Student: The target is a Fis family transcriptional regulator: MRKSDKKIENKLREQLTKVCDKALAEIEGFEWLTHDVNYANFPDSLRVICIFKCREDIEQMIKSGLDLELYSCVKAQLAAVQIDLKKVSAHTVFDSEEMCDLEHGGQWAERIKQRHLGQRKLH

The starting binder is this nanobody: QVQLVESGGGSVQAGGSLRLSCAASGSISSFNAVGWFRQAPGKEREGVAALNIAFGYTYYANSVKGRFTVSLDNAKNTVYLQMNSLKPEDTALYYCAANGSDSGGFYRPGYMTYWGQGTQVTVSA

Computed backbone of the complex, before any changes:
């Protein structure tokens, strides 16, 4: 997590903020996003975690096909800074404030660590 | 028991600049999110600029992008809002707000737990 990792981290945040802005404008129930990454296994470990108000908002997005547009946006924005995700759907996960409240009392750091692993278990 | 105190408001002509400050009684780095909201008379309170400190993301309302900058000075335990190229439509009561939860909805008023009393910004044509 040194100089080169910080540079990548800054690019990730910049580009994913553009994804967030577009999703806020276009996808009902989208609330925010974050990422999780282990730079020892980059980009394979990268997870973009898109967070919705309720589970039903995720279901509706998928039914309407807007999930494909979100994937395309993530892929395009990261490609603009030379981060090529071969299978962007494997790097993009959906979750909700509803389920975080229910299962983790709203503690997103704990929930992401337990549920949305950007890294594998180490022995 | 967390107190947020805004300062730096005032009157300025269009095109001018102001810098708002928000001093916290507790460590600002312990909040998950902190930011600036505004309310003009007869309108709903809206997010202006916010920092998701827990996850390192920043939000700006479209109406202020490129003109306003939110920043955090941990040494001074203070959040700033640098407002440049001010317009009459920026006239509002500006609030500093924070949440101590891990919630990510940091740009919406409903996610904020602690609120300052506000500082008035008036921009004349």
């Amino acid at each position: 997590m040194r100089k080169s990792d910080k540079k990548i981290e800054n690019k990730l945040r910049e580009q994913l903020t553009k994804v967030c802005d577009k999703a806020l404008a276009e996808i009902e129930g989208f609330e925010w996003l974050t990422h999780d990454v282990n730079y020892a296994n980059f980009p394979d470990s990268l997870r973009v975690i898109c967070i919705f108000k309720c589970r039903e908002d995720i279901e509706q997005m998928i039914k309407s096909g807007l999930d494909l547009e979100l994937y395309s946006c993530v892929k395009a924005q990261l490609a603009a800074v030379q981060i090529d995700l071969k299978k962007v759907s494997a790097h993009t996960v959906f979750d909700s404030e509803e389920m975080c409240d229910l299962e983790h009392g709203g503690q997103w750091a704990e929930r992401i660590k337990q549920r949305h692993l950007g890294q594998r278990k180490l022995h | 028991q967390v107190q947020l105190v805004e300062s730096g408001g005032g009157s300025v002509q269009a095109g001018g600049s102001l810098r708002l400050s928000c001093a916290a009684s507790g460590s600002i780095s312990s909040f998950n999110a902190v930011g600036w909201f505004r309310q003009a008379p007869g309108k709903e309170r809206e997010g202006v600029a916010a920092l998701n400190i827990a996850f390192g993301y920043t939000y700006y309302a479209n109406s202020v992008k490129g003109r306003f900058t939110v920043s955090l000075d941990n040494a001074k335990n203070t959040v700033y809002l640098q407002m440049n190229s001010l317009k009459p439509e920026d006239t509002a009561l500006y609030y500093c707000a924070a949440n101590g939860s891990d919630s990510g909805g940091f740009y919406r008023p409903g996610y904020m737990t602690y609120w300052g009393q506000g500082t008035q910004v008036t921009v004349s044509a």

All structures and outcomes here are predictions rather than measurements, and real binding may differ.

Numbering each chain sequentially, is Y57R with G104Y likely to make the binder stickier?

Tutor: No, likely less sticky. The binder's Tyr57, in CDR2, packs against the target's Arg13, Leu16, Leu33, Thr34 and His35, and hydrogen-bonds to His35. The variant docks differently: its Tyr104, in CDR3, takes over much of that patch, while Arg57 pairs with target Asp21. Gly104's backbone hydrogen bond to target Glu97 is lost. The starting design remains the baseline.

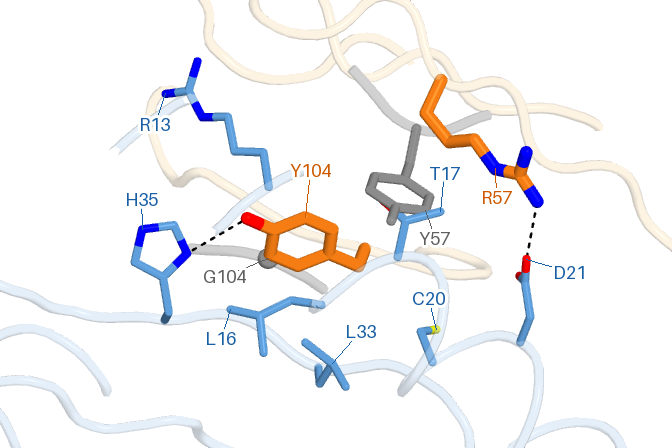
G104Y and Y57R near target Arg13, Asp21 and His35, with the old binder overlaid on the new pose, old side chains gray, new ones orange and target residues blue. Only one of the repeated predictions is pictured each time, with dashes for its possible hydrogen bonds; the text counts only contacts that most of the models share.

Student: If we introduce R108F, should we expect improvement?

Tutor: No, expect a steep decline. The binder's Arg108, in CDR3, forms a salt bridge with target Glu31. Phenylalanine cannot pair with that charge, which may be why no reliable binding arrangement emerges.

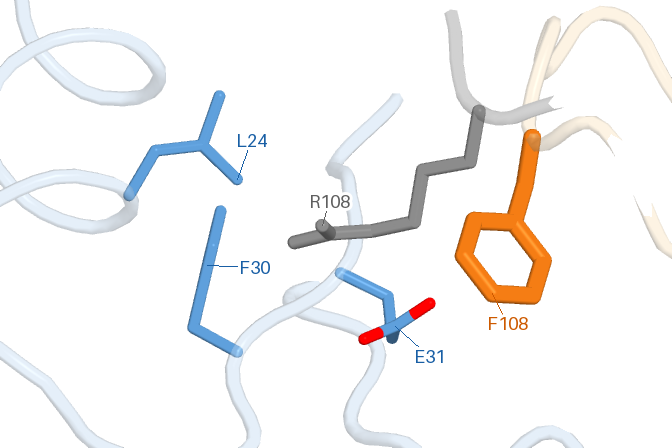
R108F overlaid on the baseline pose, near target Leu24, Phe30 and Glu31.

Student: In what direction, if any, would G56I with S103N move binding?

Tutor: Downward, by prediction. In CDR2, Ile56 keeps glycine's backbone hydrogen bond to target Arg13 and adds packing there. In CDR3, Asn103 only grazes the target, as serine does. Elsewhere, binder Tyr107 loses its packing against target Leu24, a possible cost that neither change can be singled out for.

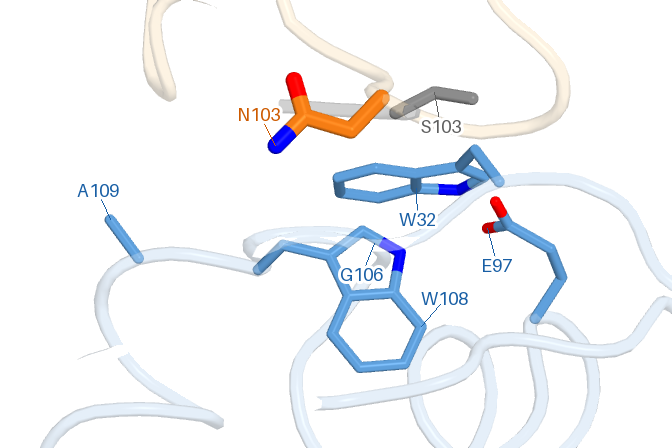
S103N near target Glu97, Gly106 and Trp108.

Student: Is R108S likely to make the binder stickier?

Tutor: No, likely far less sticky. Serine cannot make the salt bridge to target Glu31, and the docking becomes uncertain. With both bulky and small replacements faring poorly, arginine's charge and reach seem to matter.

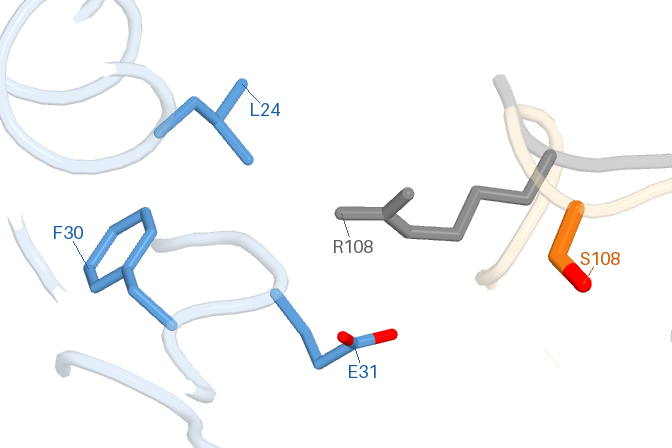
R108S overlaid on the baseline pose, near target Leu24, Phe30 and Glu31.

Student: Should we expect F31L with G105R to improve it?

Tutor: No, expect a large decline. In the baseline, Phe31 of CDR1 makes no lasting target contact, and Gly105 of CDR3 just brushes target Trp32 and Glu97. The variant cannot be placed reliably, and those sparse contacts don't explain why.

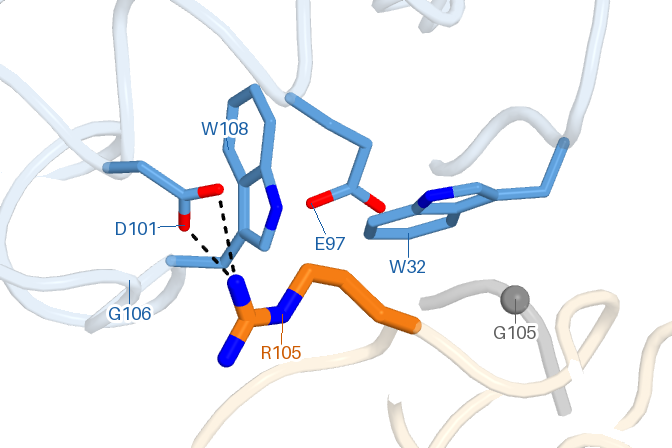
G105R near target Trp32, Glu97 and Asp101.

Student: Which way, if any, would Y57L with T58D move binding?

Tutor: Sharply downward in the prediction, with no dependable pose. Leucine lacks the ring and hydroxyl that Tyr57 brings to the target's His35 patch. Aspartate adds a charge where binder Thr58 skims target Thr17. Either could be responsible.

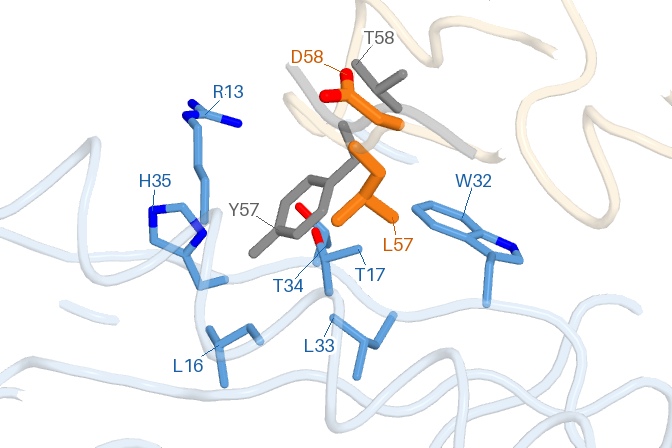
Y57L and T58D overlaid on the baseline pose, near target Arg13, Thr17 and His35.

Student: Is A33H with R108S likely to make it stickier?

Tutor: No, likely much less sticky, and the docking is unresolved. The binder's Ala33, in CDR1, has no regular target contact, while Arg108 again gives up its bridge to target Glu31. R108S alone is already very damaging, so this says little about histidine.

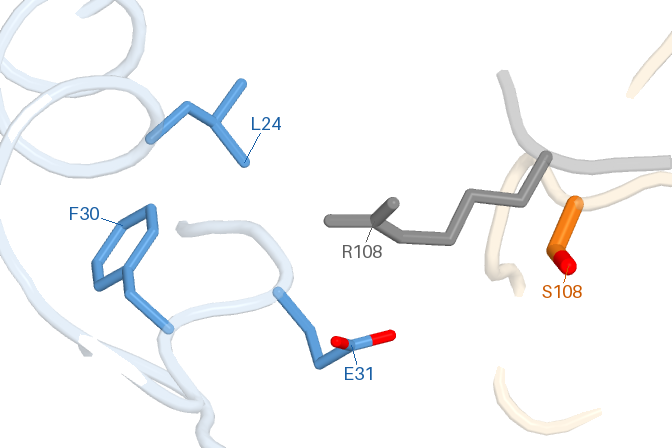
R108S overlaid on the baseline pose, beside target Phe30 and Glu31.

Student: If we introduce G105R and Y107K, should the binder improve?

Tutor: Yes, improvement is expected, and this becomes the baseline. Where glycine hardly reaches the target, Arg105 lies against the acidic Glu31 and Glu97, forming a salt bridge with the latter. Binder Ser103 also gains a hydrogen bond to Glu97. These gains plausibly outweigh losing Tyr107's packing against target Leu24 and its bond to the Glu31 backbone. G105R's earlier poor showing may therefore reflect the accompanying F31L, or a need for Y107K.

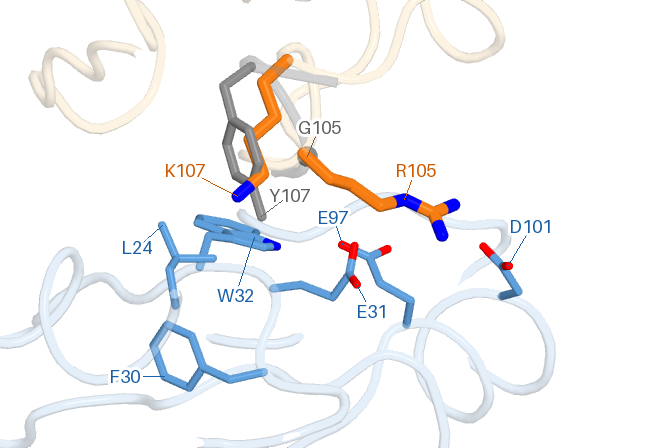
G105R and Y107K near target Leu24, Glu31 and Glu97.

Student: In what direction, if any, would Y57M with S103D move binding?

Tutor: Far downward, the prediction says, with no settled pose. Methionine cannot reproduce Tyr57's aromatic packing or its hydrogen bond to target His35. Asp103 puts a negative charge where serine bonds to target Glu97, so repulsion may contribute too.

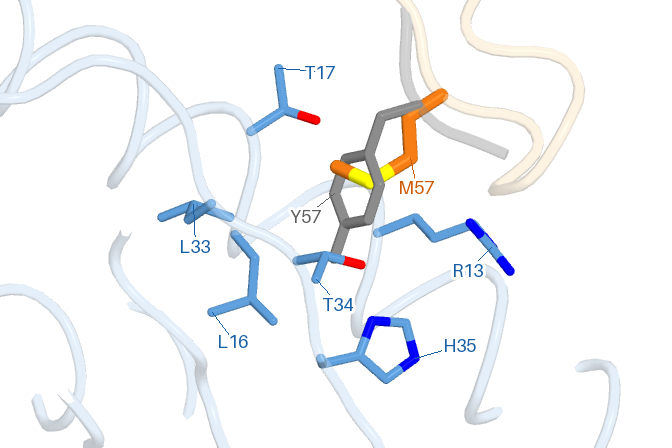
Y57M overlaid on the baseline pose, near target Arg13, Leu33 and His35.

Student: Is A33G with G100R likely to make it stickier?

Tutor: Yes, likely stickier, and both changes join the baseline. Neither position, in CDR1 and CDR3 respectively, steadily touches the target before or after. Elsewhere, binder Tyr57, Lys107 and Arg108 gain packing against target Leu16, Leu24 and Glu31 respectively, while binder Tyr59 leaves target Cys20. The benefit may be indirect, through loop shape.

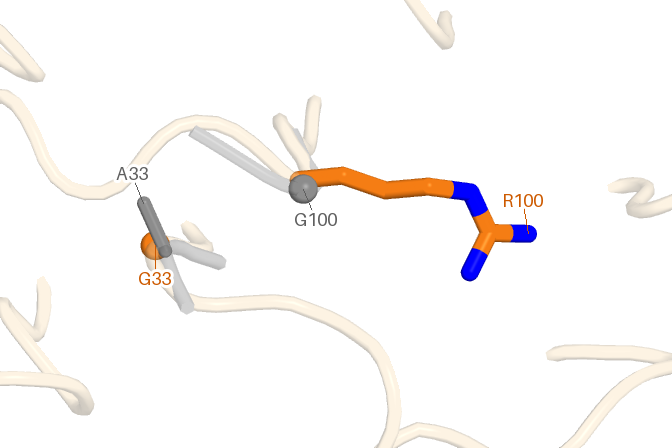
A33G and G100R, with no target residue close enough to draw.

Student: Should we expect improvement from S103A?

Tutor: No, expect a large decline. Alanine lacks serine's hydroxyl, and the hydrogen bond to target Glu97 disappears. Binder Asp102 loses its bond to the backbone of target Ala109, and binder Arg105 and Arg108 stop packing against target Glu31. A new bridge from Arg105 to target Asp101 doesn't compensate. Ser103 probably helps hold CDR3 in position.

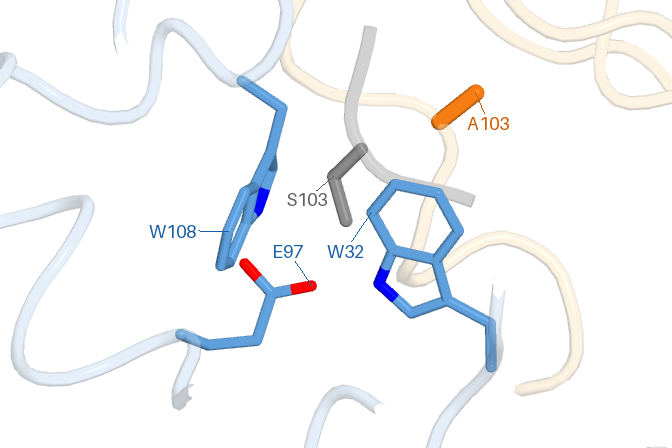
S103A near target Trp32, Glu97 and Trp108.

Student: Which way, if any, would K107H move binding?

Tutor: Upward, by prediction, so it enters the baseline. His107 keeps lysine's packing against target Leu24 and restores the hydrogen bond that tyrosine makes to the target's Glu31 backbone, although binder Arg108 loses its packing there. A ring with a hydrogen-bonding group seems to suit this spot.

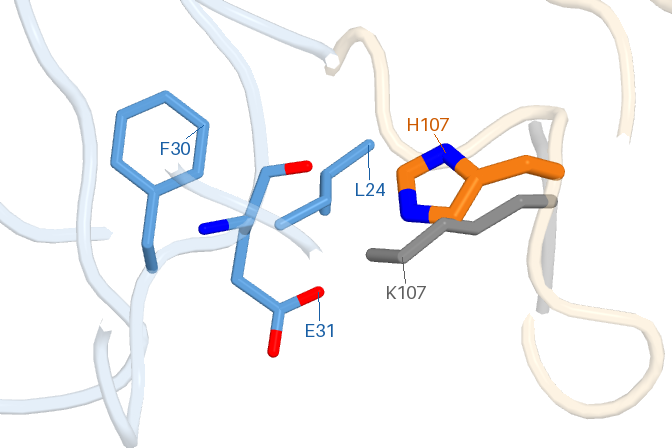
K107H near target Leu24, Phe30 and Glu31.

Student: Is G104A with R105Y likely to make it stickier?

Tutor: No, likely far less sticky, with no trustworthy docking. Tyrosine forfeits Arg105's salt bridge to target Glu97. Binder Gly104 only brushes target Trp32, but alanine might restrict the loop's backbone. The two effects cannot be separated.

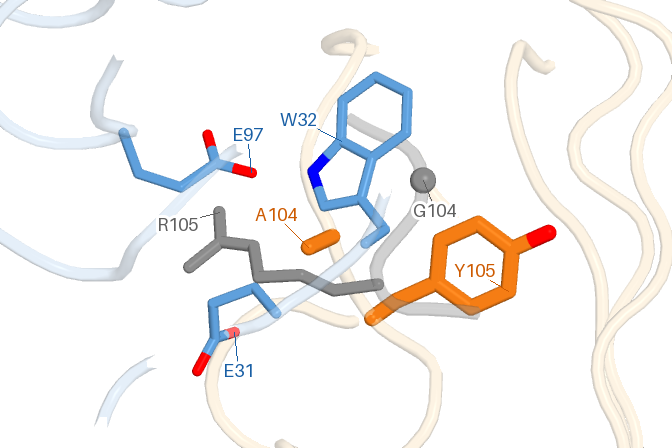
R105Y and G104A near target Glu31, Trp32 and Glu97.

Student: If we introduce H107P, should the binder improve?

Tutor: No, expect a severe decline. Proline cannot donate a hydrogen bond and keeps neither of histidine's contacts with target Leu24 and Glu31. Binder Tyr59 also loses Leu24, and Arg108 loses its salt bridge, suggesting that the rigid residue distorts the loop.

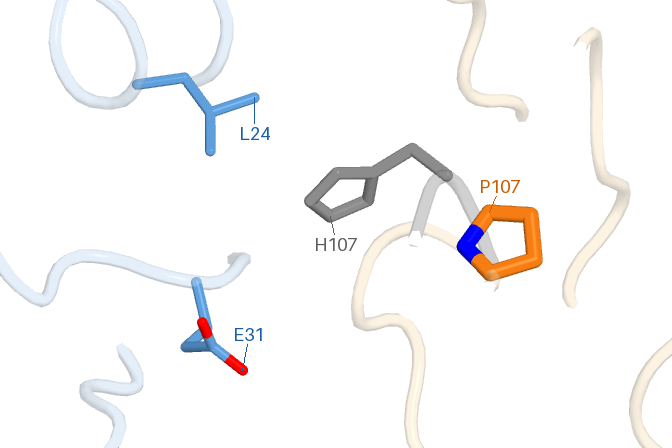
H107P near target Leu24 and Glu31.

Student: In what direction, if any, would F55I with Y57W move binding?

Tutor: Steeply downward, as modelled. The binder's Phe55, in CDR2, nestles among target Trp32, Thr34, Trp108, Ala109 and Ile112. Isoleucine loses all that packing, keeping just the backbone bond to target Arg13. Trp57 loses tyrosine's contacts with target Thr34 and His35, and binder Gly56 and His107 lose their hydrogen bonds. Hydrophobicity without a matching shape appears insufficient.

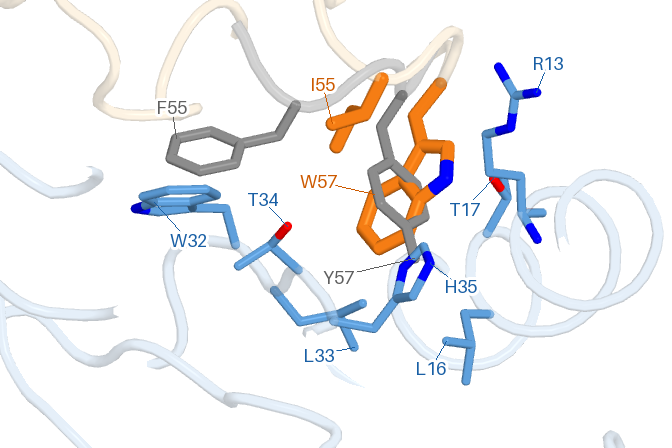
Y57W and F55I near target Arg13, Trp32, Thr34 and His35.

Student: Is Y59F with S101I likely to make it stickier?

Tutor: No, likely much less sticky. Phe59, in CDR2, rests against target Leu24 as tyrosine does, and CDR3 position 101 has no steady target contact either way. Binder His107 loses its bond to the target's Glu31 backbone, but the contacts don't fully explain so large a drop.

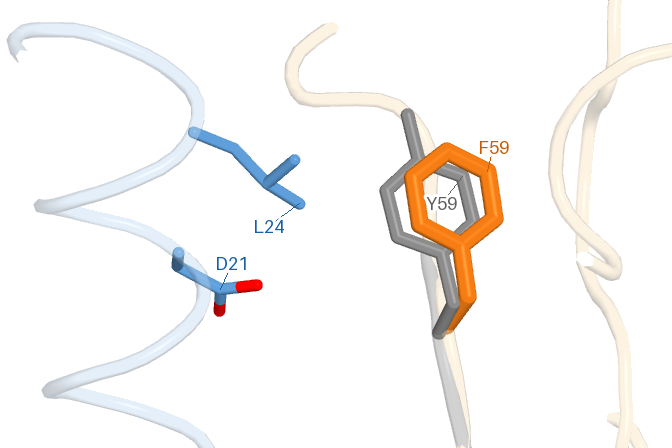
Y59F near target Asp21 and Leu24.

Student: Which design comes out best overall?

Tutor: The one carrying A33G, G100R, G105R and Y107H, predicted to bind far better than the start, with a confidently modelled interface: QVQLVESGGGSVQAGGSLRLSCAASGSISSFNGVGWFRQAPGKEREGVAALNIAFGYTYYANSVKGRFTVSLDNAKNTVYLQMNSLKPEDTALYYCAANRSDSGRFHRPGYMTYWGQGTQVTVSA

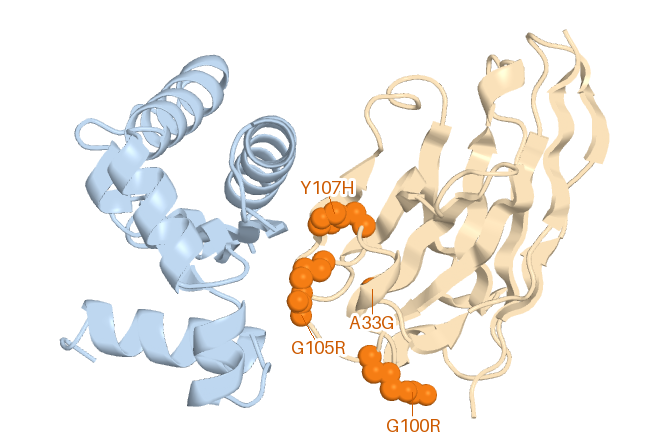
The whole final complex, with the target pale blue, the binder pale orange and side chains that differ from the start as orange spheres.

Student: What does this target want from a binder?

Tutor: In CDR2, the predictions favor well-fitted aromatics: Phe55 in the hydrophobic patch around target Trp32 and Trp108, Tyr57 bonding to target His35, and Tyr59 against target Leu24. The backbone at 55 and 56 holds target Arg13, while framework Lys65 pairs with target Asp21.

In CDR3, they favor partners for the target's acids: Arg105 and Ser103 for Glu97, and Arg108 for Glu31. Binder Asp102 bonds to the backbone of target Trp108 and Ala109, and position 107 does well with a side chain that both packs and hydrogen-bonds. Gly33 and Arg100 are favored as a pair, apparently indirectly.

The predictions argue against removing the charge at 108, dropping the hydroxyl at 103 or putting proline at 107. Replacing the CDR2 aromatics or Arg105 also looks costly, though that evidence comes only from paired changes.